# Side-chain changes in a minibinder against N-alpha-acetyltransferase 20

Target, N-alpha-acetyltransferase 20: MTSLRAFTCDDLFRFNNMCPQYGIPFYLQYLAHWPEYFIVAEAPGGELMGYIMGKAEGSVAREEWHGHVTALSVAPEFRRLGLAAKLMELLEEISEKKGGFFVDLFVRVSNQVAVNMYKQLGYSVYRTVLEYYSASNGEPDEDAYDMRKALSRDSEKKSIIPLPHPVRPEDIE

Starting binder: SILKERYDFLIKVLEEERKKGMSPEELSRIAKVRIRHILMYYKEGKLSKEEFEELVAMASKFVIDAEEFLKKLL

Structure prediction before any mutation:
């Protein structure tokens, strides 16, 4: 039976087939600030199947308090088991409990598999962020979609009304 | 043990972040999380008493008001 539990510092050494997207200090900061948003899925044999890492951020006064999905990863051999949806659901539940207005995330515009998955989970494109993902080896930078899902506190769904124009990374938050 | 080796490596990571300018408050916050995880593993029987005490001592060097924190935790 799959176990969903709090991520620990030890799990940083257990990624196996999941490629870590960040340096260790970045993960440690999330564990220190938002441990409740850092959840790992573990197989009965102890293998890490996937994880979600996020945070709560934004202005309460401007109705911008929200959950943010910083990373969502599922190991290739454990995909198509609904694990990504379950991890997202847990983060959304935590964000609801913390009084967030919405949950957001960034995804490469070219990653249509992920974009479609997030749409099935109730997310919609709020804006495009130009050249958000830096390329290496001389390849062009890639745009991100900023996708949002309104939570119950945003009963009128104001937070997800799409913006008309793309933005630059330095112009967000 | 493998847990001790992993946490020794994490000490080096904190030292590097301090050299890069991470604030004492942030270092302390990260170190406290590490100590809580070390305690969890000790309670689960995954660390010897000697390993536990050594790892806590090493991480505590980064904790602001470490004696007070440890007294309350332990």
């Amino acid at each position: 039976m799959t176990s969903l539990r709090a991520f620990t510092c030890d799990d940083l050494f257990r990624f196996n087939n999941m490629c870590p997207q960040y340096g260790i200090p970045f993960y440690l900061q999330y564990l220190a600030h938002w441990p409740e948003y850092f959840i790992v899925a573990e197989a009965p044999g102890g293998e890490l199947m996937g994880y979600i890492m996020g945070k709560a951020e934004g202005s309460v006064a401007r109705e911008e308090w929200h959950g943010h999905v910083t990373a969502l990863s599922v190991a290739p051999e454990f995909r198509r088991l609904g694990l990504a949806a379950k991890l997202m659901e847990l983060l959304e539940e935590i964000s609801e409990k913390k009084g967030g207005f919405f949950v957001d995330l960034f995804v490469r515009v070219s990653n249509q598999v992920a974009v479609n998955m997030y749409k099935q989970l109730g997310y919609s494109v709020y804006r495009t962020v130009l050249e958000y993902y830096s390329a290496s080896n001389g390849e062009p930078d890639e745009d991100a979609y900023d996708m949002r899902k309104a939570l119950s506190r945003d009963s009128e769904k104001k937070s997800i009304i799409p913006l008309p124009h793309p933005v630059r990374p330095e112009d967000i938050e | 043990s493998i847990l001790k080796e992993r946490y020794d490596f994490l000490i080096k990571v904190l030292e590097e972040e301090r050299k890069k300018g991470m604030s004492p408050e942030e270092l302390s916050r990260i170190a406290k999380v590490r100590i809580r995880h070390i305690l969890m593993y000790y309670k689960e029987g995954k660390l010897s008493k000697e390993e536990f005490e050594e790892l806590v001592a090493m991480a505590s060097k980064f904790v602001i008001d470490a004696e007070e924190f440890l007294k309350k935790l332990l």

All structures and binding outcomes described here were predicted by computation, and none was measured.

Design 1. The change R29→K, in the binder's second helix, was predicted to leave binding essentially unchanged. The arginine had rested against A32 and H33 of the target, whereas the lysine reached only H33. Both side chains are long and positively charged, and the contact with A32 apparently mattered little at this position. The starting sequence remained the working design.

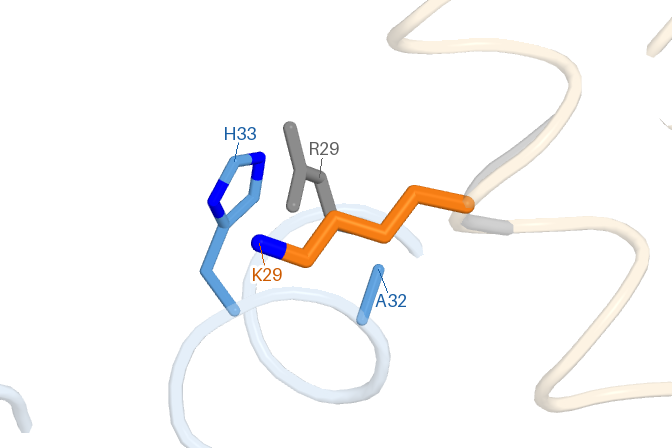
R29→K beside target residues A32 and H33, with the old side chain in gray, the new one in orange and the target's residues in blue. Only one of the repeated predictions is pictured each time, with dashes for its possible hydrogen bonds; the text counts only contacts that most of the models share.

Design 2. Relative to the working design, I30→R made the predicted interaction weaker. The isoleucine, also in the second helix, had lain against the target's L28, pairing two hydrocarbon side chains. With arginine the binder could not be placed reliably on the target, so no new contacts could be assigned. A long, charged side chain was probably a poor partner for the leucine, since burying a charge costs its favorable interactions with water. The change was discarded.

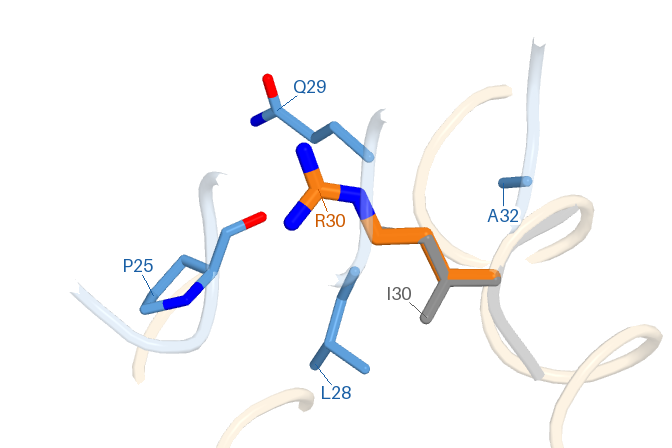
I30→R overlaid on the earlier design's pose, with target residues P25, L28, Q29 and A32.

Design 3. With E17→L and E26→V together, computed binding came out weaker than for the working design. In the binder's first helix, E17 had touched the target's P25; in the second, E26 had lain against the target's H33 and formed a hydrogen bond to it. The double variant gave no dependable binding arrangement. Two charged groups and a hydrogen bond had been given up at once, and the loss could not be attributed to either change alone. Neither was kept.

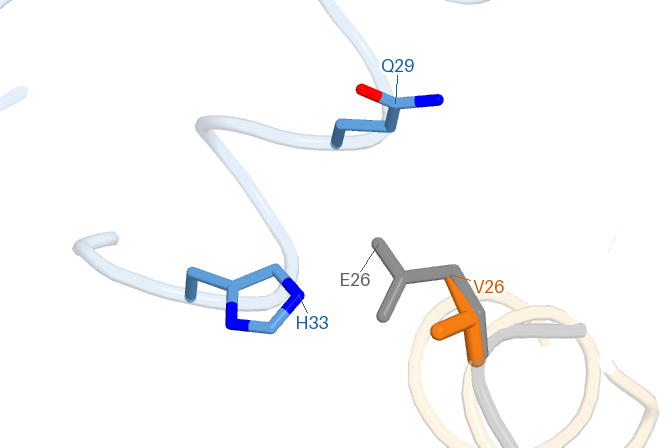
E26→V superimposed on the earlier design's pose, near target residues Q29 and H33.

Design 4. In the calculations, R6→P weakened binding. From the binder's first helix, R6 had formed a salt bridge with the target's D10 and lain against the target's F13. The position of the proline variant on the target was uncertain. Proline has no charge to offer an aspartate, and it lacks the backbone NH needed for regular helical hydrogen bonding. Either the missing ion pair or a disturbed helix could have caused the decline, and the arginine was retained.

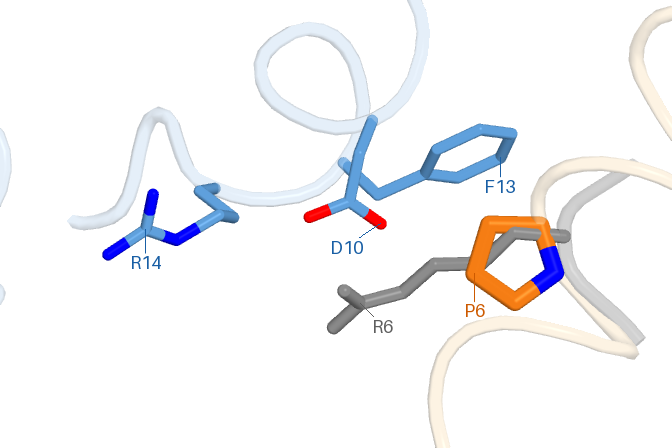
R6→P laid onto the earlier design's pose, with target residues D10, F13 and R14.

Design 5. The change H37→E made the predicted interaction stronger than that of the working design. The histidine, in the binder's second helix, had touched the target's T8 and hydrogen-bonded to the backbone of its C9, while the glutamate only grazed these two residues. Elsewhere, binder E26 gained a hydrogen bond to target Q29, and binder R29 gained one to target H33. Against this, binder V33 lost contact with target L31, and binder Y41 lost both its hydrogen bond to target T8 and its contact with target D10.

This mixture of gains and losses did not clearly explain the improvement. One possibility was that a carboxylate suited the start of the target helix at C9, since the first turn of a helix exposes backbone NH groups and a partial positive charge. The E37 variant became the working design.

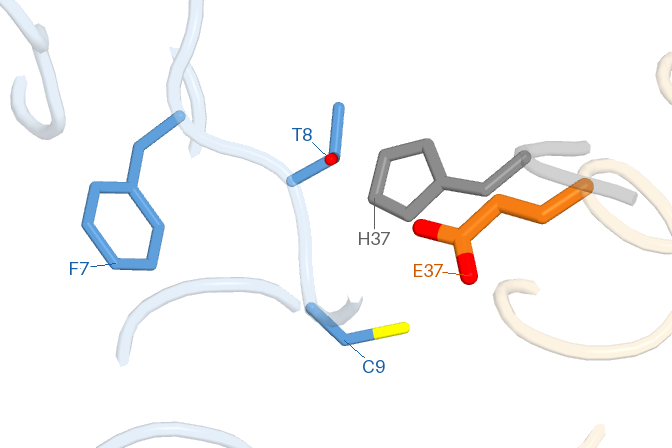
H37→E next to target residues F7, T8 and C9.

Design 6. With V33→I, predicted binding came out much weaker than for the working design. The valine, in the binder's second helix, had sat against the target's A32, and the isoleucine variant yielded no trustworthy model of the complex. Isoleucine shares valine's nonpolar, branched character and is larger by just one methylene group. So large a penalty for so small an addition suggested a close fit against the alanine, with little room to spare. Valine stayed in place.

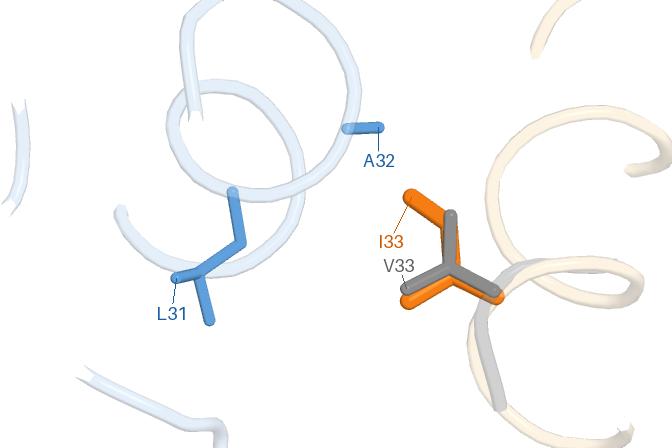
V33→I overlaid on the earlier design's pose, beside target residues L31 and A32.

Design 7. The pair L10→Y and I30→T was predicted to weaken binding greatly. In the working design, binder L10 reached from the first helix to target C9, F13 and L28, and binder I30 met the same L28 from the second helix. No reliable placement was found for the variant. Tyrosine may have been too bulky for the leucine's site, and threonine too small and polar to replace isoleucine, but their effects could not be separated. Both changes were dropped.

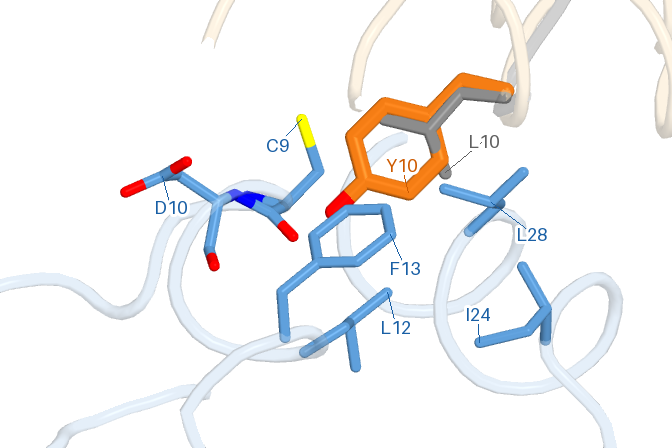
L10→Y superimposed on the earlier design's pose, among target residues C9, D10, L12, F13, I24 and L28.

Design 8. Relative to the working design, M40→E made the modelled interaction much weaker. The methionine, in the binder's second helix, had made no persistent contact with the target, yet the glutamate variant could not be positioned with confidence. The contacts therefore offered no explanation. An effect on the binder's own fold was conceivable, as was repulsion from E37, one helical turn away in the same chain. The change was not carried forward.

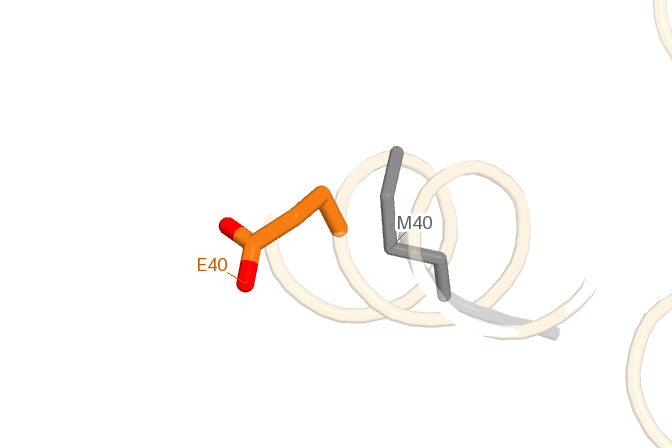
M40→E on the binder, with no target residue close enough to be drawn.

Design 9. With V33→F and E37→F, computed binding came out far below that of the working design. Binder V33 had touched target A32, and binder E37 had lightly brushed target T8 and C9. With phenylalanines on neighboring turns of the second helix, the arrangement of the complex became uncertain. Crowding at position 33 would have been consistent with design 6, although the loss of the glutamate could also have contributed. Neither change was adopted.

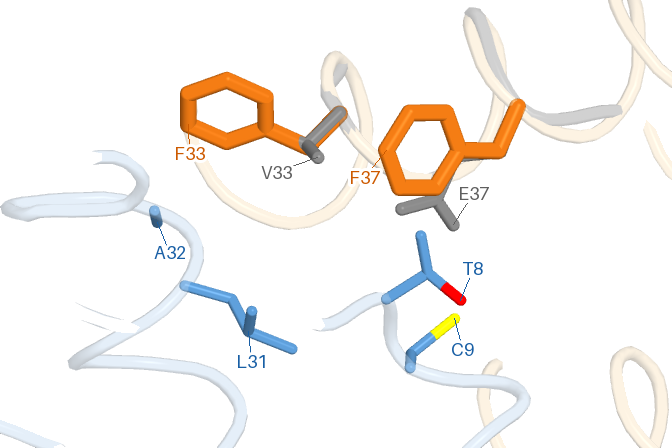
V33→F and E37→F laid onto the earlier design's pose, with target residues T8, C9, L31 and A32.

Design 10. The single change V33→Y was predicted to weaken binding sharply. A large aromatic side chain replaced the valine that had rested on the target's A32, and no dependable complex emerged. Here the binder's E37 was untouched, so a ring at position 33 was enough by itself to produce a large loss. Isoleucine, phenylalanine and tyrosine all exceed valine in size, which made limited space the simplest reading of the three results. The working design kept V33.

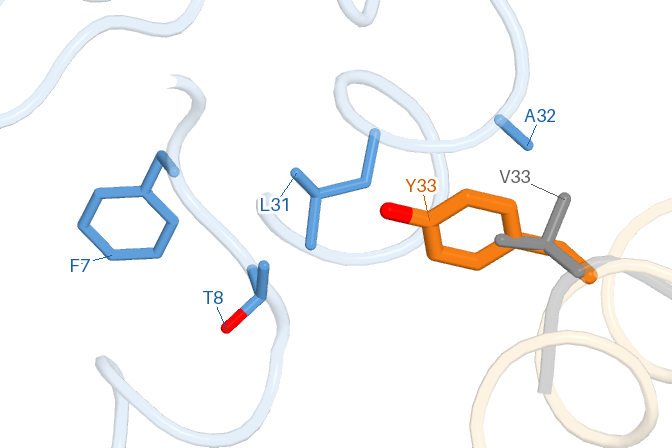
V33→Y overlaid on the earlier design's pose, near target residues F7, T8, L31 and A32.

Design 11. Together, R6→K and R34→E made the predicted interaction much stronger than that of the working design. At binder position 6, lysine preserved both the salt bridge to target D10 and the contact with target F13. In the second helix, binder R34 had pressed against target C9, whereas E34 made only glancing contact with target C9 and L28. Nearby, binder V33 regained the target's L31, and binder E37 settled against the target's T8 and C9, although binder R29 lost its hydrogen bond to target H33.

Replacing the long arginine at position 34 may have let the second helix sit more closely on the target, but this design alone could not divide the credit between its two changes. Both entered the working design.

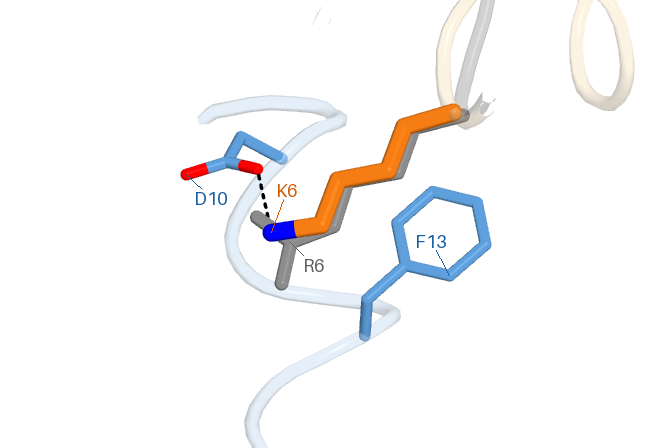
R6→K with target residues D10 and F13.

Design 12. With E26→I, modelled binding came out about equal to that of the working design. Binder E26 had lain against target Q29 and H33 and hydrogen-bonded to both. Isoleucine touched the same two residues without those bonds. Hydrogen bonds exposed to solvent often contribute little because water competes for the same groups, and nonpolar contact may have made up any difference here. The result also hinted that E17→L had been the costly change in design 3, though that design had used valine at position 26 and a different background. E26 was retained.

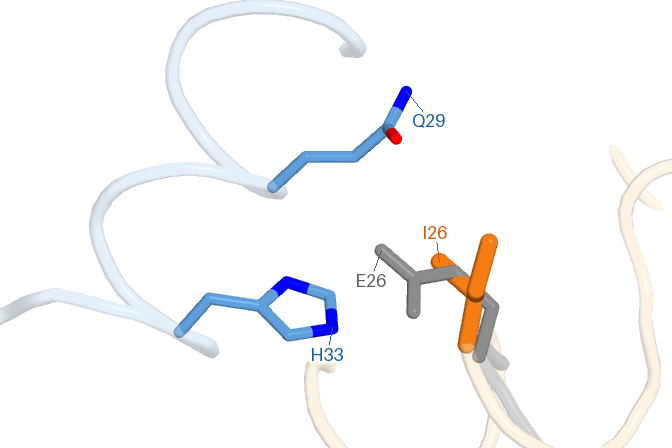
E26→I beside target residues Q29 and H33.

Design 13. In the calculations, I30→A weakened binding severely. Binder I30 had by this stage been in contact with both L28 and Q29 of the target, and the alanine variant had no well-defined position on that surface. Alanine is nonpolar and favors helices, but its lone methyl group probably left a gap over the leucine. Taken with the arginine and threonine variants, this suggested that the site needed both hydrocarbon character and sufficient bulk. The change was discarded.

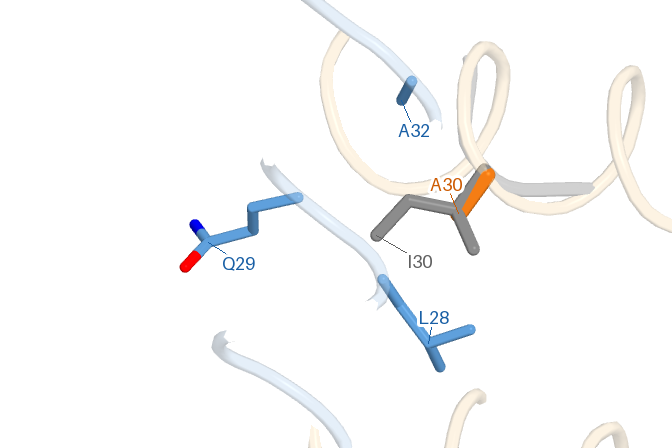
I30→A superimposed on the earlier design's pose, with target residues L28, Q29 and A32.

Design 14. Relative to the working design, K6→R made the predicted interaction stronger. Both binder residues formed a salt bridge with target D10 and lay against target F13, so the contacts alone did not distinguish them. Arginine's flat guanidinium group can make paired hydrogen bonds to a carboxylate and lie against an aromatic ring, which may have given it the advantage. Restoring R6 also left R34→E as the only difference from design 5, identifying that change as the source of the large gain in design 11. This variant became the working design.

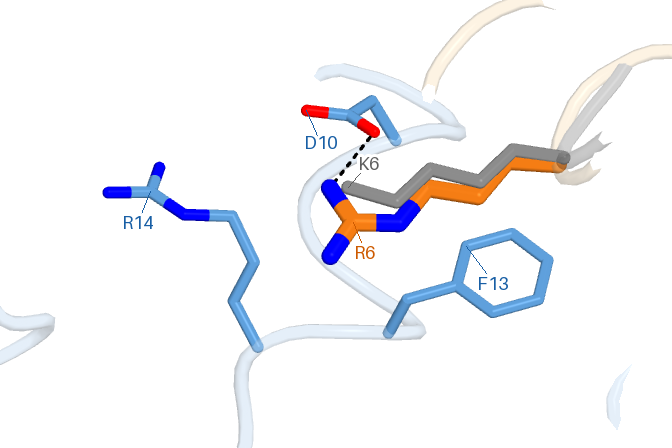
K6→R near target residues D10, F13 and R14.

Design 15. With L10→M, computed binding came out weaker than for the working design. The binder's leucine had touched target C9, F13 and L28; methionine kept these partners and also reached target L12 and I24. Meanwhile, binder E26 lost its hydrogen bond to target Q29, though design 12 suggested that this bond was dispensable. The wider reach thus brought no benefit, perhaps because flexible methionine fitted the site less snugly than branched leucine. The change was not kept.

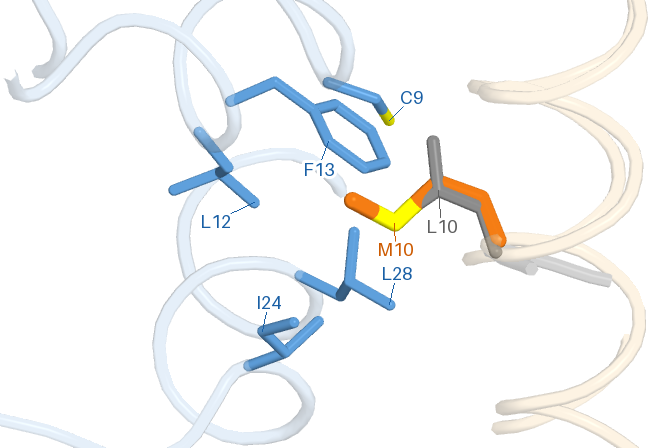
L10→M among target residues C9, L12, F13, I24 and L28.

The best overall was design 14, which differed from the start only by H37→E and R34→E. It had a confidently modelled interface and was predicted to bind much more strongly than the starting binder.

Final binder: SILKERYDFLIKVLEEERKKGMSPEELSRIAKVEIREILMYYKEGKLSKEEFEELVAMASKFVIDAEEFLKKLL

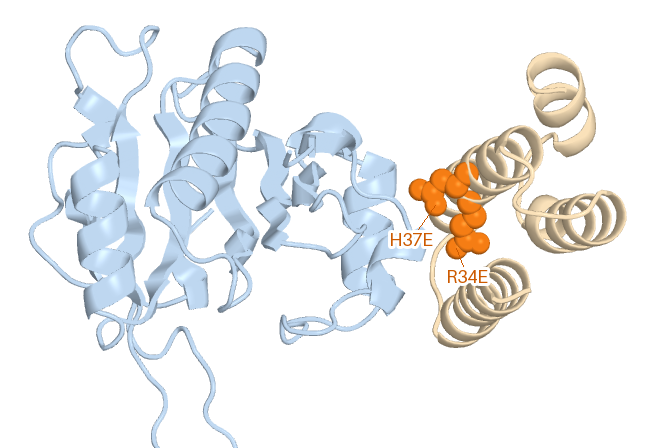
The whole final complex, with the target in pale blue, the binder in pale orange and the side chains that differ from the start as orange spheres.

For this target, the predictions favored nonpolar side chains of closely matched size at the center of the interface. These were leucine at binder position 10, against target C9, F13 and L28; isoleucine at 30, against target L28; and valine at 33, against target L31 and A32. Binder F9 and V13 extended this surface over target F13, I24 and P25, but were never varied.

Around that center, the predictions favored arginine over lysine at binder position 6, paired with target D10, and glutamate at both 34 and 37. In the final model, binder E37 touched target T8 and C9 and hydrogen-bonded to the C9 backbone, in keeping with a carboxylate at the start of a helix. Positions facing target H33 were more tolerant, accepting glutamate or isoleucine at 26 and arginine or lysine at 29.

The predictions argued against proline at binder position 6, methionine at 10, a charged or small residue at 30, anything larger than valine at 33, and glutamate at 40, despite that position's lack of steady contact with the target. Tyrosine at 10 and leucine at 17 remained suspect, having been tried only alongside other changes.